The starting design is a 75-residue minibinder that lays its β-strands against a mostly β-stranded face of the sigma 54 modulation/S30EA-like ribosomal protein from Anaeroplasma, possibly a single domain of it. All structures and binding effects here are computed, and none has been measured in the laboratory.

Target sequence: MADFITSENAKSLELQTHYYKATYEQLKEEYMHILNKEHYKIVSENDDYCEVYAEAPHMEVIAKITQLDPANPETSIDFEVHADFVVGAAKRATAFIKDVLEKLEEKFEFKGVSLHK

Starting design: QRDRRRGLRSISITTVVDRLRADGNITRRTINSTYYKDDDGNLYSTHSVTVAVRPIDGDEWTVVTTESQDLVRLR

The predicted pose of the binder on its target:
């Protein structure tokens, strides 16, 4: 069983917190759109804690979508991806993070990683 | 180990937000969000929030509050 986490100070840039020029609502909406297109099951949305919980076979994902200043359209996304201990699950979990972040960058201006340590 | 076979599994994410207050203190709000499944496929969530304070020129945090939700069934 493997966990793949993004954070502000992750050792690799791929796993650092990514920031986009978008509001919370815009980034969440696009994230959920990506999830739906990729056939992930969105099980819970919690705007009080700015989280989306989704599932795929052998994989669970928490996304944390954070806009620190309501007047500044700069929003980050972080993931906790949990993969079952079966063939292919860890590779799918790793690919999920990279794929989502690339797709978000196609839609919104990428501002950088780890901007608010 | 019997608890391992019960299959309770969880994933969590931690969020930390620091804010400078007018009184010269920094407050840190730490949110731990946990989602877990039992062996029957029931899904639950819980959130805990800890607030700690330090002076802007200090290096030690003092915990002021810790609150946790009861488990919320999602499915």
């Amino acid at each position: 069983m493997a966990d793949f986490i993004t954070s502000e100070n992750a050792k690799s840039l791929e796993l650092q917190t990514h920031y986009y020029k978008a509001t919370y609502e815009q980034l969440k909406e696009e994230y959920m759109h990506i999830l739906n297109k990729e056939h992930y099951k969105i099980v819970s949305e919690n705007d009080d804690y700015c989280e989306v919980y989704a599932e795929a076979p052998h994989m669970e994902v928490i996304a944390k979508i954070t806009q620190l200043d309501p007047a500044n359209p700069e929003t980050s996304i972080d993931f906790e991806v949990h993969a079952d201990f079966v063939v292919g699950a860890a590779k799918r979990a790793t690919a999920f993070i990279k794929d989502v972040l690339e797709k978000l960058e196609e839609k919104f201006e990428f501002k950088g990683v780890s901007l608010h340590k | 180990q019997r608890d391992r076979r019960r299959g309770l599994r969880s994933i969590s994410i931690t969020t930390v937000v620091d804010r400078l207050r007018a009184d010269g203190n920094i407050t840190r709000r730490t949110i731990n969000s946990t989602y877990y499944k039992d062996d029957d496929g029931n899904l639950y969530s819980t959130h805990s929030v800890t607030v700690a304070v330090r002076p802007i020129d200090g290096d030690e945090w003092t915990v002021v509050t810790t609150e946790s939700q009861d488990l919320v069934r999602l499915r």

Binder strand 1 rests I11 and I13 on target I62, with R9 and T15 making polar contacts on either side. S33, Y35 and H47, from strands 2 and 3, all hydrogen bond to target E51, while K37 and R75 pair with target E55. Target residues are always labelled as such; all others belong to the binder.

Step 1 applies I11M/S12V/Y35L to the start. I11 sits among target Y53, E60, I62, E80 and H82, S12 only grazes the surface, and Y35 bonds to target E51 while leaning on target Y53 and I62. The predicted loss is large. No reliable pose emerges, perhaps because leucine cannot hydrogen bond and methionine is floppier than isoleucine.

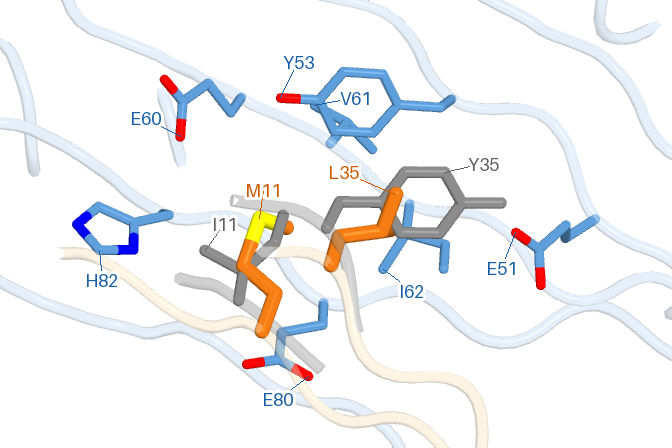
I11M and Y35L near target E51, Y53, I62 and H82, with old side chains in gray, new ones in orange and target residues in blue. Throughout, dashed lines are the polar contacts of just the one model drawn; only those that persist from model to model count as bonds in the text.

Step 2 is R9E/I11H/R75K. R9 forms salt bridges with target E60 and D84, R75 forms one with target E55, and I11 covers target I62. This scores far below the start. Its placement is uncertain, but a glutamate facing two acids would be expected to repel them.

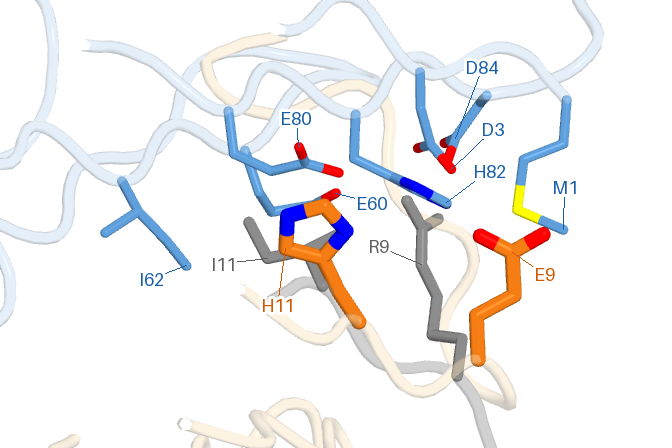
I11H and R9E, overlaid on the earlier pose, near target E60, I62, H82 and D84.

Step 3, I31K/Y35F/R75G, changes the residues touching target Y49, E51 and E55, respectively. A large predicted loss follows, with no dependable docking. Phenylalanine lacks the hydroxyl that reaches target E51 and glycine cannot form a salt bridge, so either could contribute.

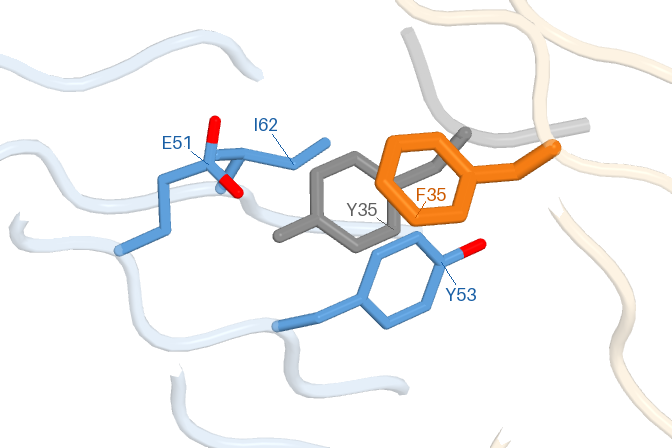
Y35F beside target E51, Y53 and I62.

Step 4 tries R9A/H47G/V49Y. R9 holds its two acids, H47 lies on target Y49 and bonds to target E51, and V49 just brushes target Y49. The variant scores below the start. The model cannot place it with confidence, plausibly because two polar anchors go at once.

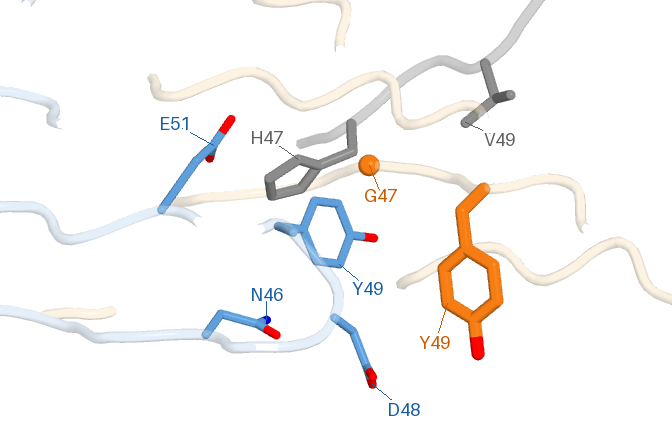
H47G and V49Y near target N46, Y49 and E51.

In step 5, R9F/T15Y/R75S replaces both salt-bridging arginines and the threonine that rests against and bonds to target K64. The result is a predicted loss. The pose is again unresolved; shedding two positive charges opposite an acidic surface is one likely cause.

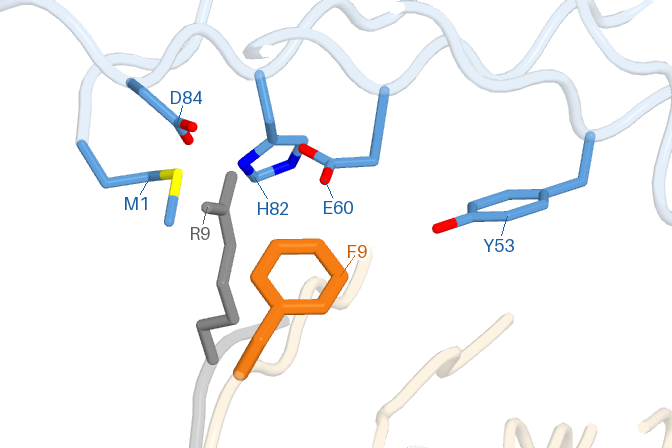
R9F near target E60, H82 and D84.

Step 6 is R9K/Y35F/L74F. R9 pairs with target E60 and D84, Y35 bonds to target E51, and L74 skims target S44. It scores far below the start, without a trustworthy pose. Keeping the charge at 9 is not enough here, and the missing tyrosine hydroxyl is again a suspect.

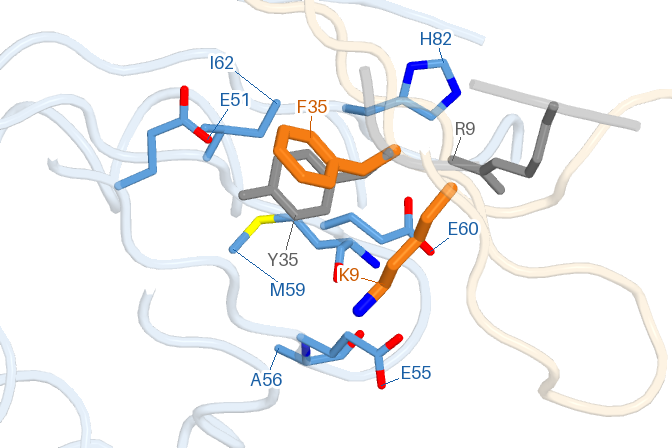
Y35F and R9K, overlaid on the earlier pose, near target E51, E55, E60 and I62.

Step 7 makes I11F/S12G/K37R. I11 is central on target I62, S12 is marginal, and K37 bridges target E55 and E60. This brings a predicted loss and no settled placement. A ring may fit poorly at 11, and glycine may loosen the strand.

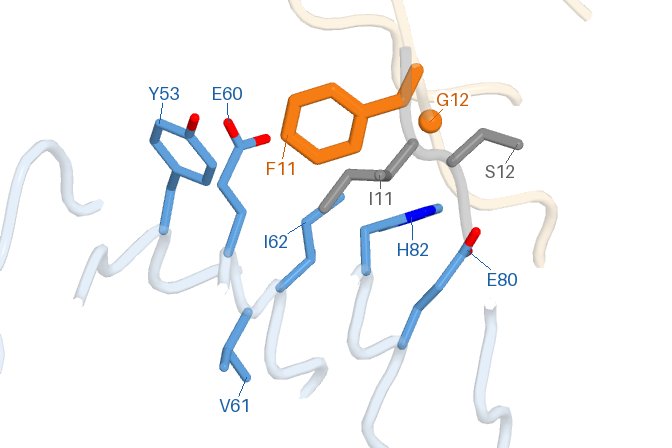
I11F and S12G near target Y53, I62, E80 and H82.

Step 8 tries D18W/I31T/L43Y. D18 has no lasting contact, I31 lies against target Y49, and L43 covers target V43 and Y53. The variant scores above the start and becomes the running best, carrying all three swaps forward. Y43 keeps leucine's packing and adds hydrogen bonds to target K41 and E55. T31 still touches target Y49, W18 finds no steady partner, L74 settles on target S44, and K37 lets go of target E60. Tyrosine probably suits a greasy patch with a charged rim, though its share is not isolated.

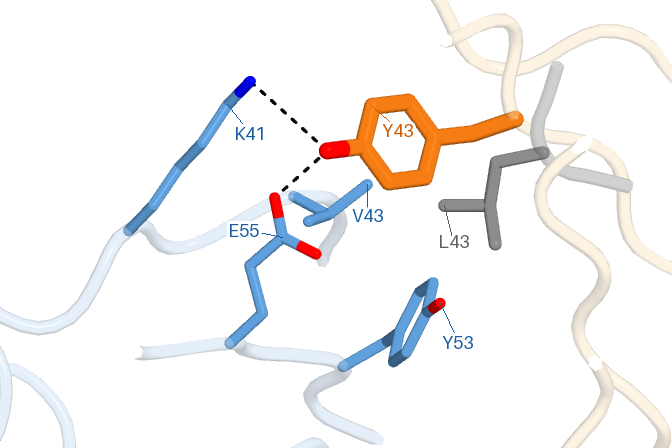
L43Y among target K41, V43, Y53 and E55.

Step 9 applies I13M/T15I/R75F to that design, where I13 touches target I62 and E80, T15 bonds to target K64, and R75 now rests on target V43. The predicted loss is large and the pose doubtful. Isoleucine, which cannot keep threonine's hydrogen bond, may be partly responsible.

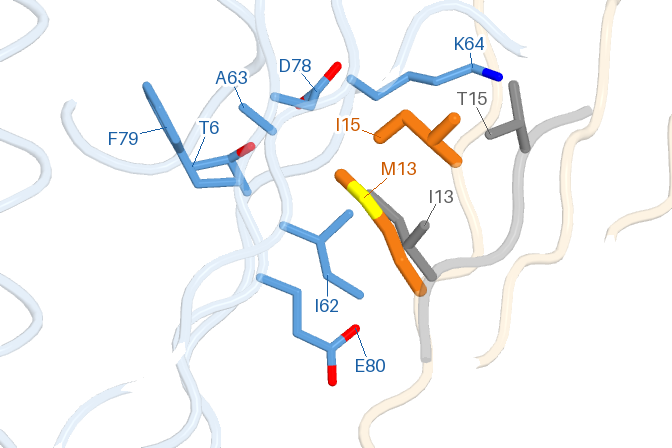
I13M and T15I near target I62, K64, D78 and E80.

Step 10 is S12T/L74M/R75L. S12 lies at the fringe of target I62 and E80, L74 on target S44, and R75 on target V43. It scores far below the running best. T12 stays marginal, M74 shifts to target Y53, and L75 loses touch. V49 gains target Y49, but the bonds from T15 to target K64 and from H47 to target E51 disappear, suggesting a disturbance well beyond the swapped sites.

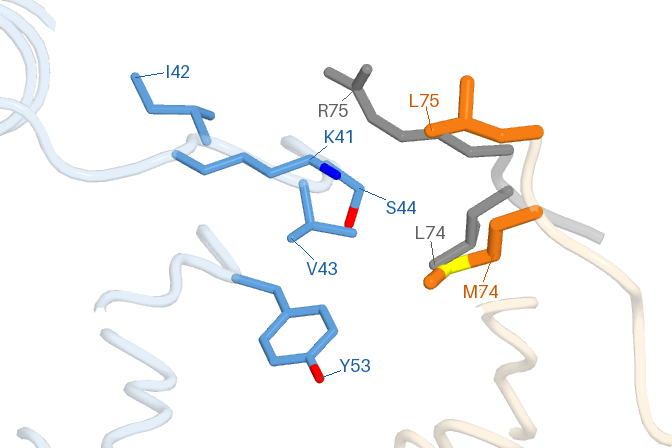
L74M and R75L near target V43, S44 and Y53.

Step 11, S12R/Y35L/L74F, alters the marginal S12, the tyrosine bonded to target E51, and the leucine on target S44. A large predicted loss results, with no credible pose. Every variant lacking Y35 fares this way, which points to its hydroxyl, although other swaps always accompany the change.

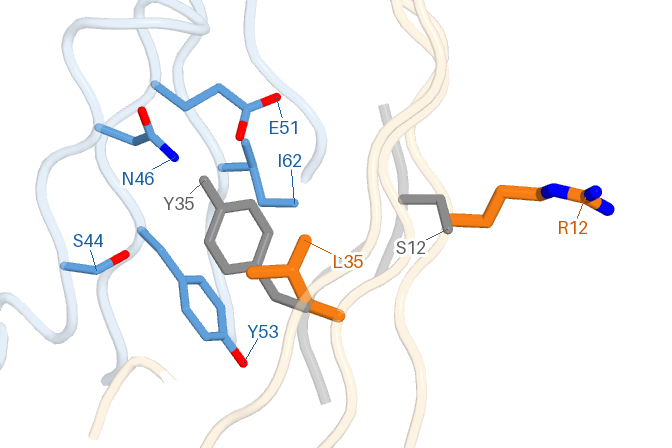
Y35L and S12R near target E51, Y53 and I62.

Step 12 makes I13W/L20E/Y36I. I13 touches target I62 and E80, while L20 and Y36 have no regular partners. This is a predicted gain, and all three swaps enter the running best. W13 spreads across target I62, A63, K64, D78, F79 and E80, so its broad ring probably covers surface that isoleucine leaves open. E20 and I36 stay off the target. Elsewhere R19 reaches target L68 and V49 replaces T31 on target Y49, while I11 loses a contact with target V61.

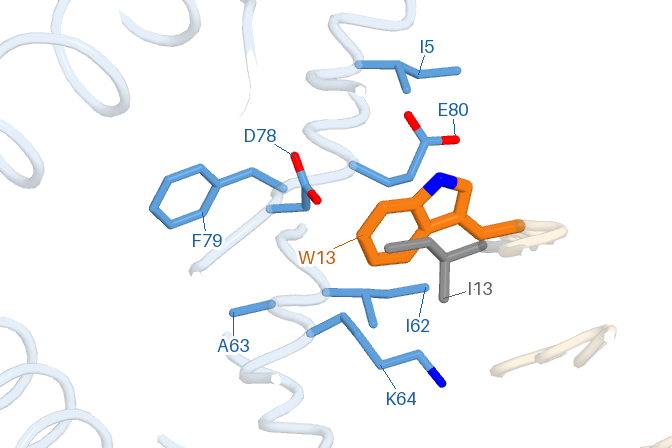
I13W against target I62, K64, D78, F79 and E80.

Step 13 is S12N/V16R/R29E. S12 grazes target E80, V16 has no stable contact, and R29 brushes target D48 and Y49. The variant scores above the running best and takes its place, with all three swaps kept. N12 remains marginal, and neither R16 nor E29 holds the target. However, Q69 now rests on and bonds to target Y49, and L74 reaches target Y53. The swapped residues' own contacts do not explain the gain, which may be indirect.

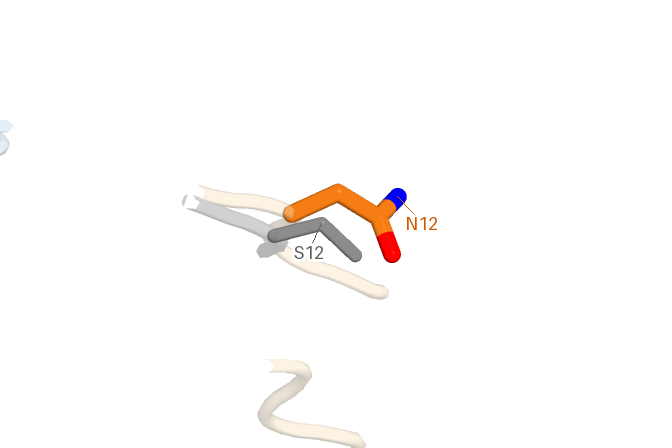
S12N, with no target residue near enough to draw.

Step 14 tries I11A/Y43H/Q69L. I11 touches target E60, I62, E80 and H82, Y43 packs on target V43 and Y53 and bonds to target E55, and Q69 bonds to target Y49. The predicted loss is large. A11 hardly reaches the surface, H43 keeps most of tyrosine's contacts, and L69 packs without bonding. T31 regains target Y49, but R19 loses a bond to the backbone of target L68. The space left at 11 and the missing hydrogen bonds are plausible causes.

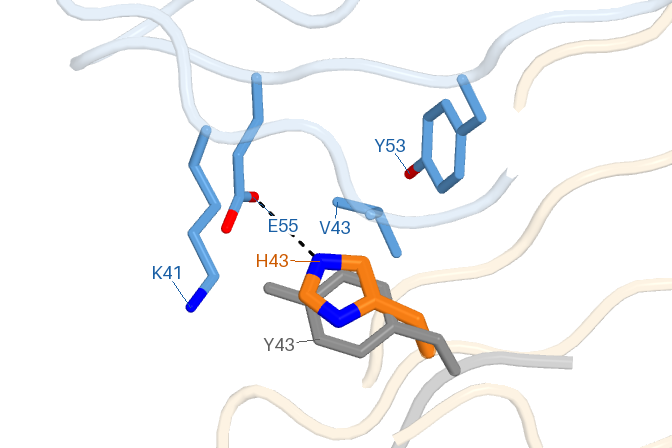
Y43H near target V43, Y53 and E55.

In step 15, I11F/W13T/L74R changes both hydrophobic residues over target I62 and the leucine on target S44 and Y53. It scores far below the running best. F11 trades target E80 for target Y53, T13 keeps only target I62 and E80, and R74 makes glancing contact. V17 and T31 find new partners, but H47 loses its bond to target E51 and Q69 leaves target Y49. Reduced packing probably contributes.

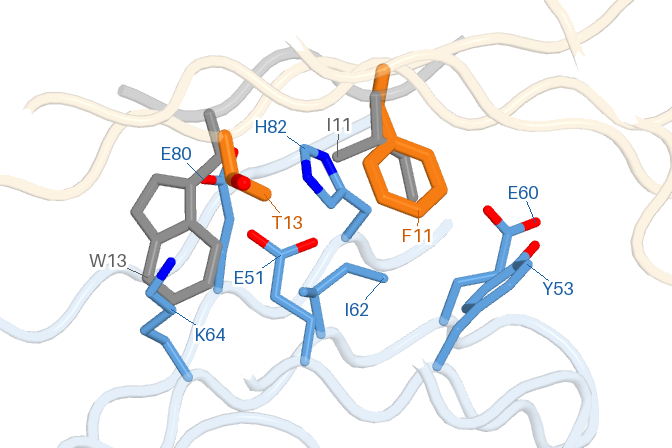
W13T and I11F near target Y53, I62, K64 and E80.

Step 16 is W13T/S33T/E67T. W13 spans the patch from target I5 to target E80, S33 bonds to target E51, and E67 has no consistent contact. The outcome is a large predicted loss. T33 keeps its bond and adds packing, T67 stays clear, and T13 retains only a hydrogen bond to target E80. I11, W18 and Q69 also lose contacts. As in step 15, removing the broad ring is a likely cause.

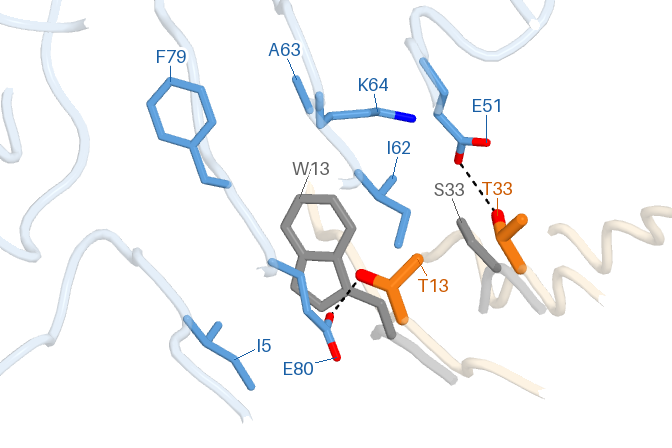
W13T and S33T near target E51, I62, K64 and E80.

The overall best is the step 13 design, which combines D18W/I31T/L43Y, I13W/L20E/Y36I and S12N/V16R/R29E. It scores far above the start, and its interface is modelled with confidence.

Final design: QRDRRRGLRSINWTTRVWRERADGNITRETTNSTYIKDDDGNYYSTHSVTVAVRPIDGDEWTVVTTESQDLVRLR

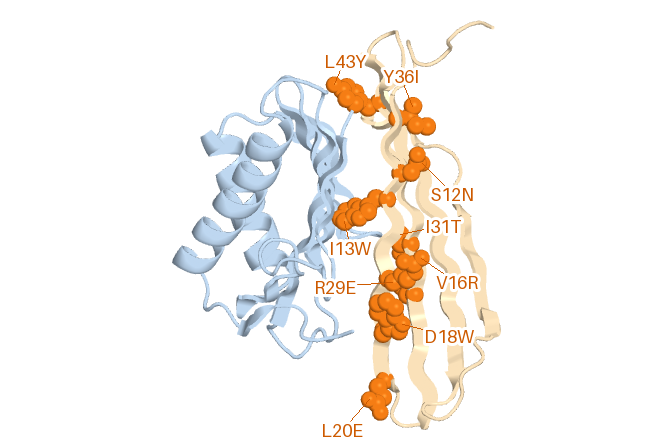
The whole final complex, with the target in pale blue, the binder in pale orange and side chains that differ from the start as orange spheres.

The predictions favor a hydrophobic core over target I62, with isoleucine at binder position 11 and tryptophan at 13, and tyrosine at 43 to cover target V43 and Y53 while bonding to target E55. Around that core they favor hydrogen bonds from Y35, S33 and H47 to target E51, from T15 to target K64 and from Q69 to target Y49. Positive side chains, R9 and K37, suit target E60, D84 and E55, and leucine at 74 covers target S44 and Y53.

They argue against replacing R9, I11 or L74, losing the hydroxyl at 15 or 35, or shrinking W13. Every variant that replaces R75 also scores lower, although that residue has no steady contact in the final design. Because swaps always come in threes, these preferences are inferences, best supported where the same position recurs with the same result.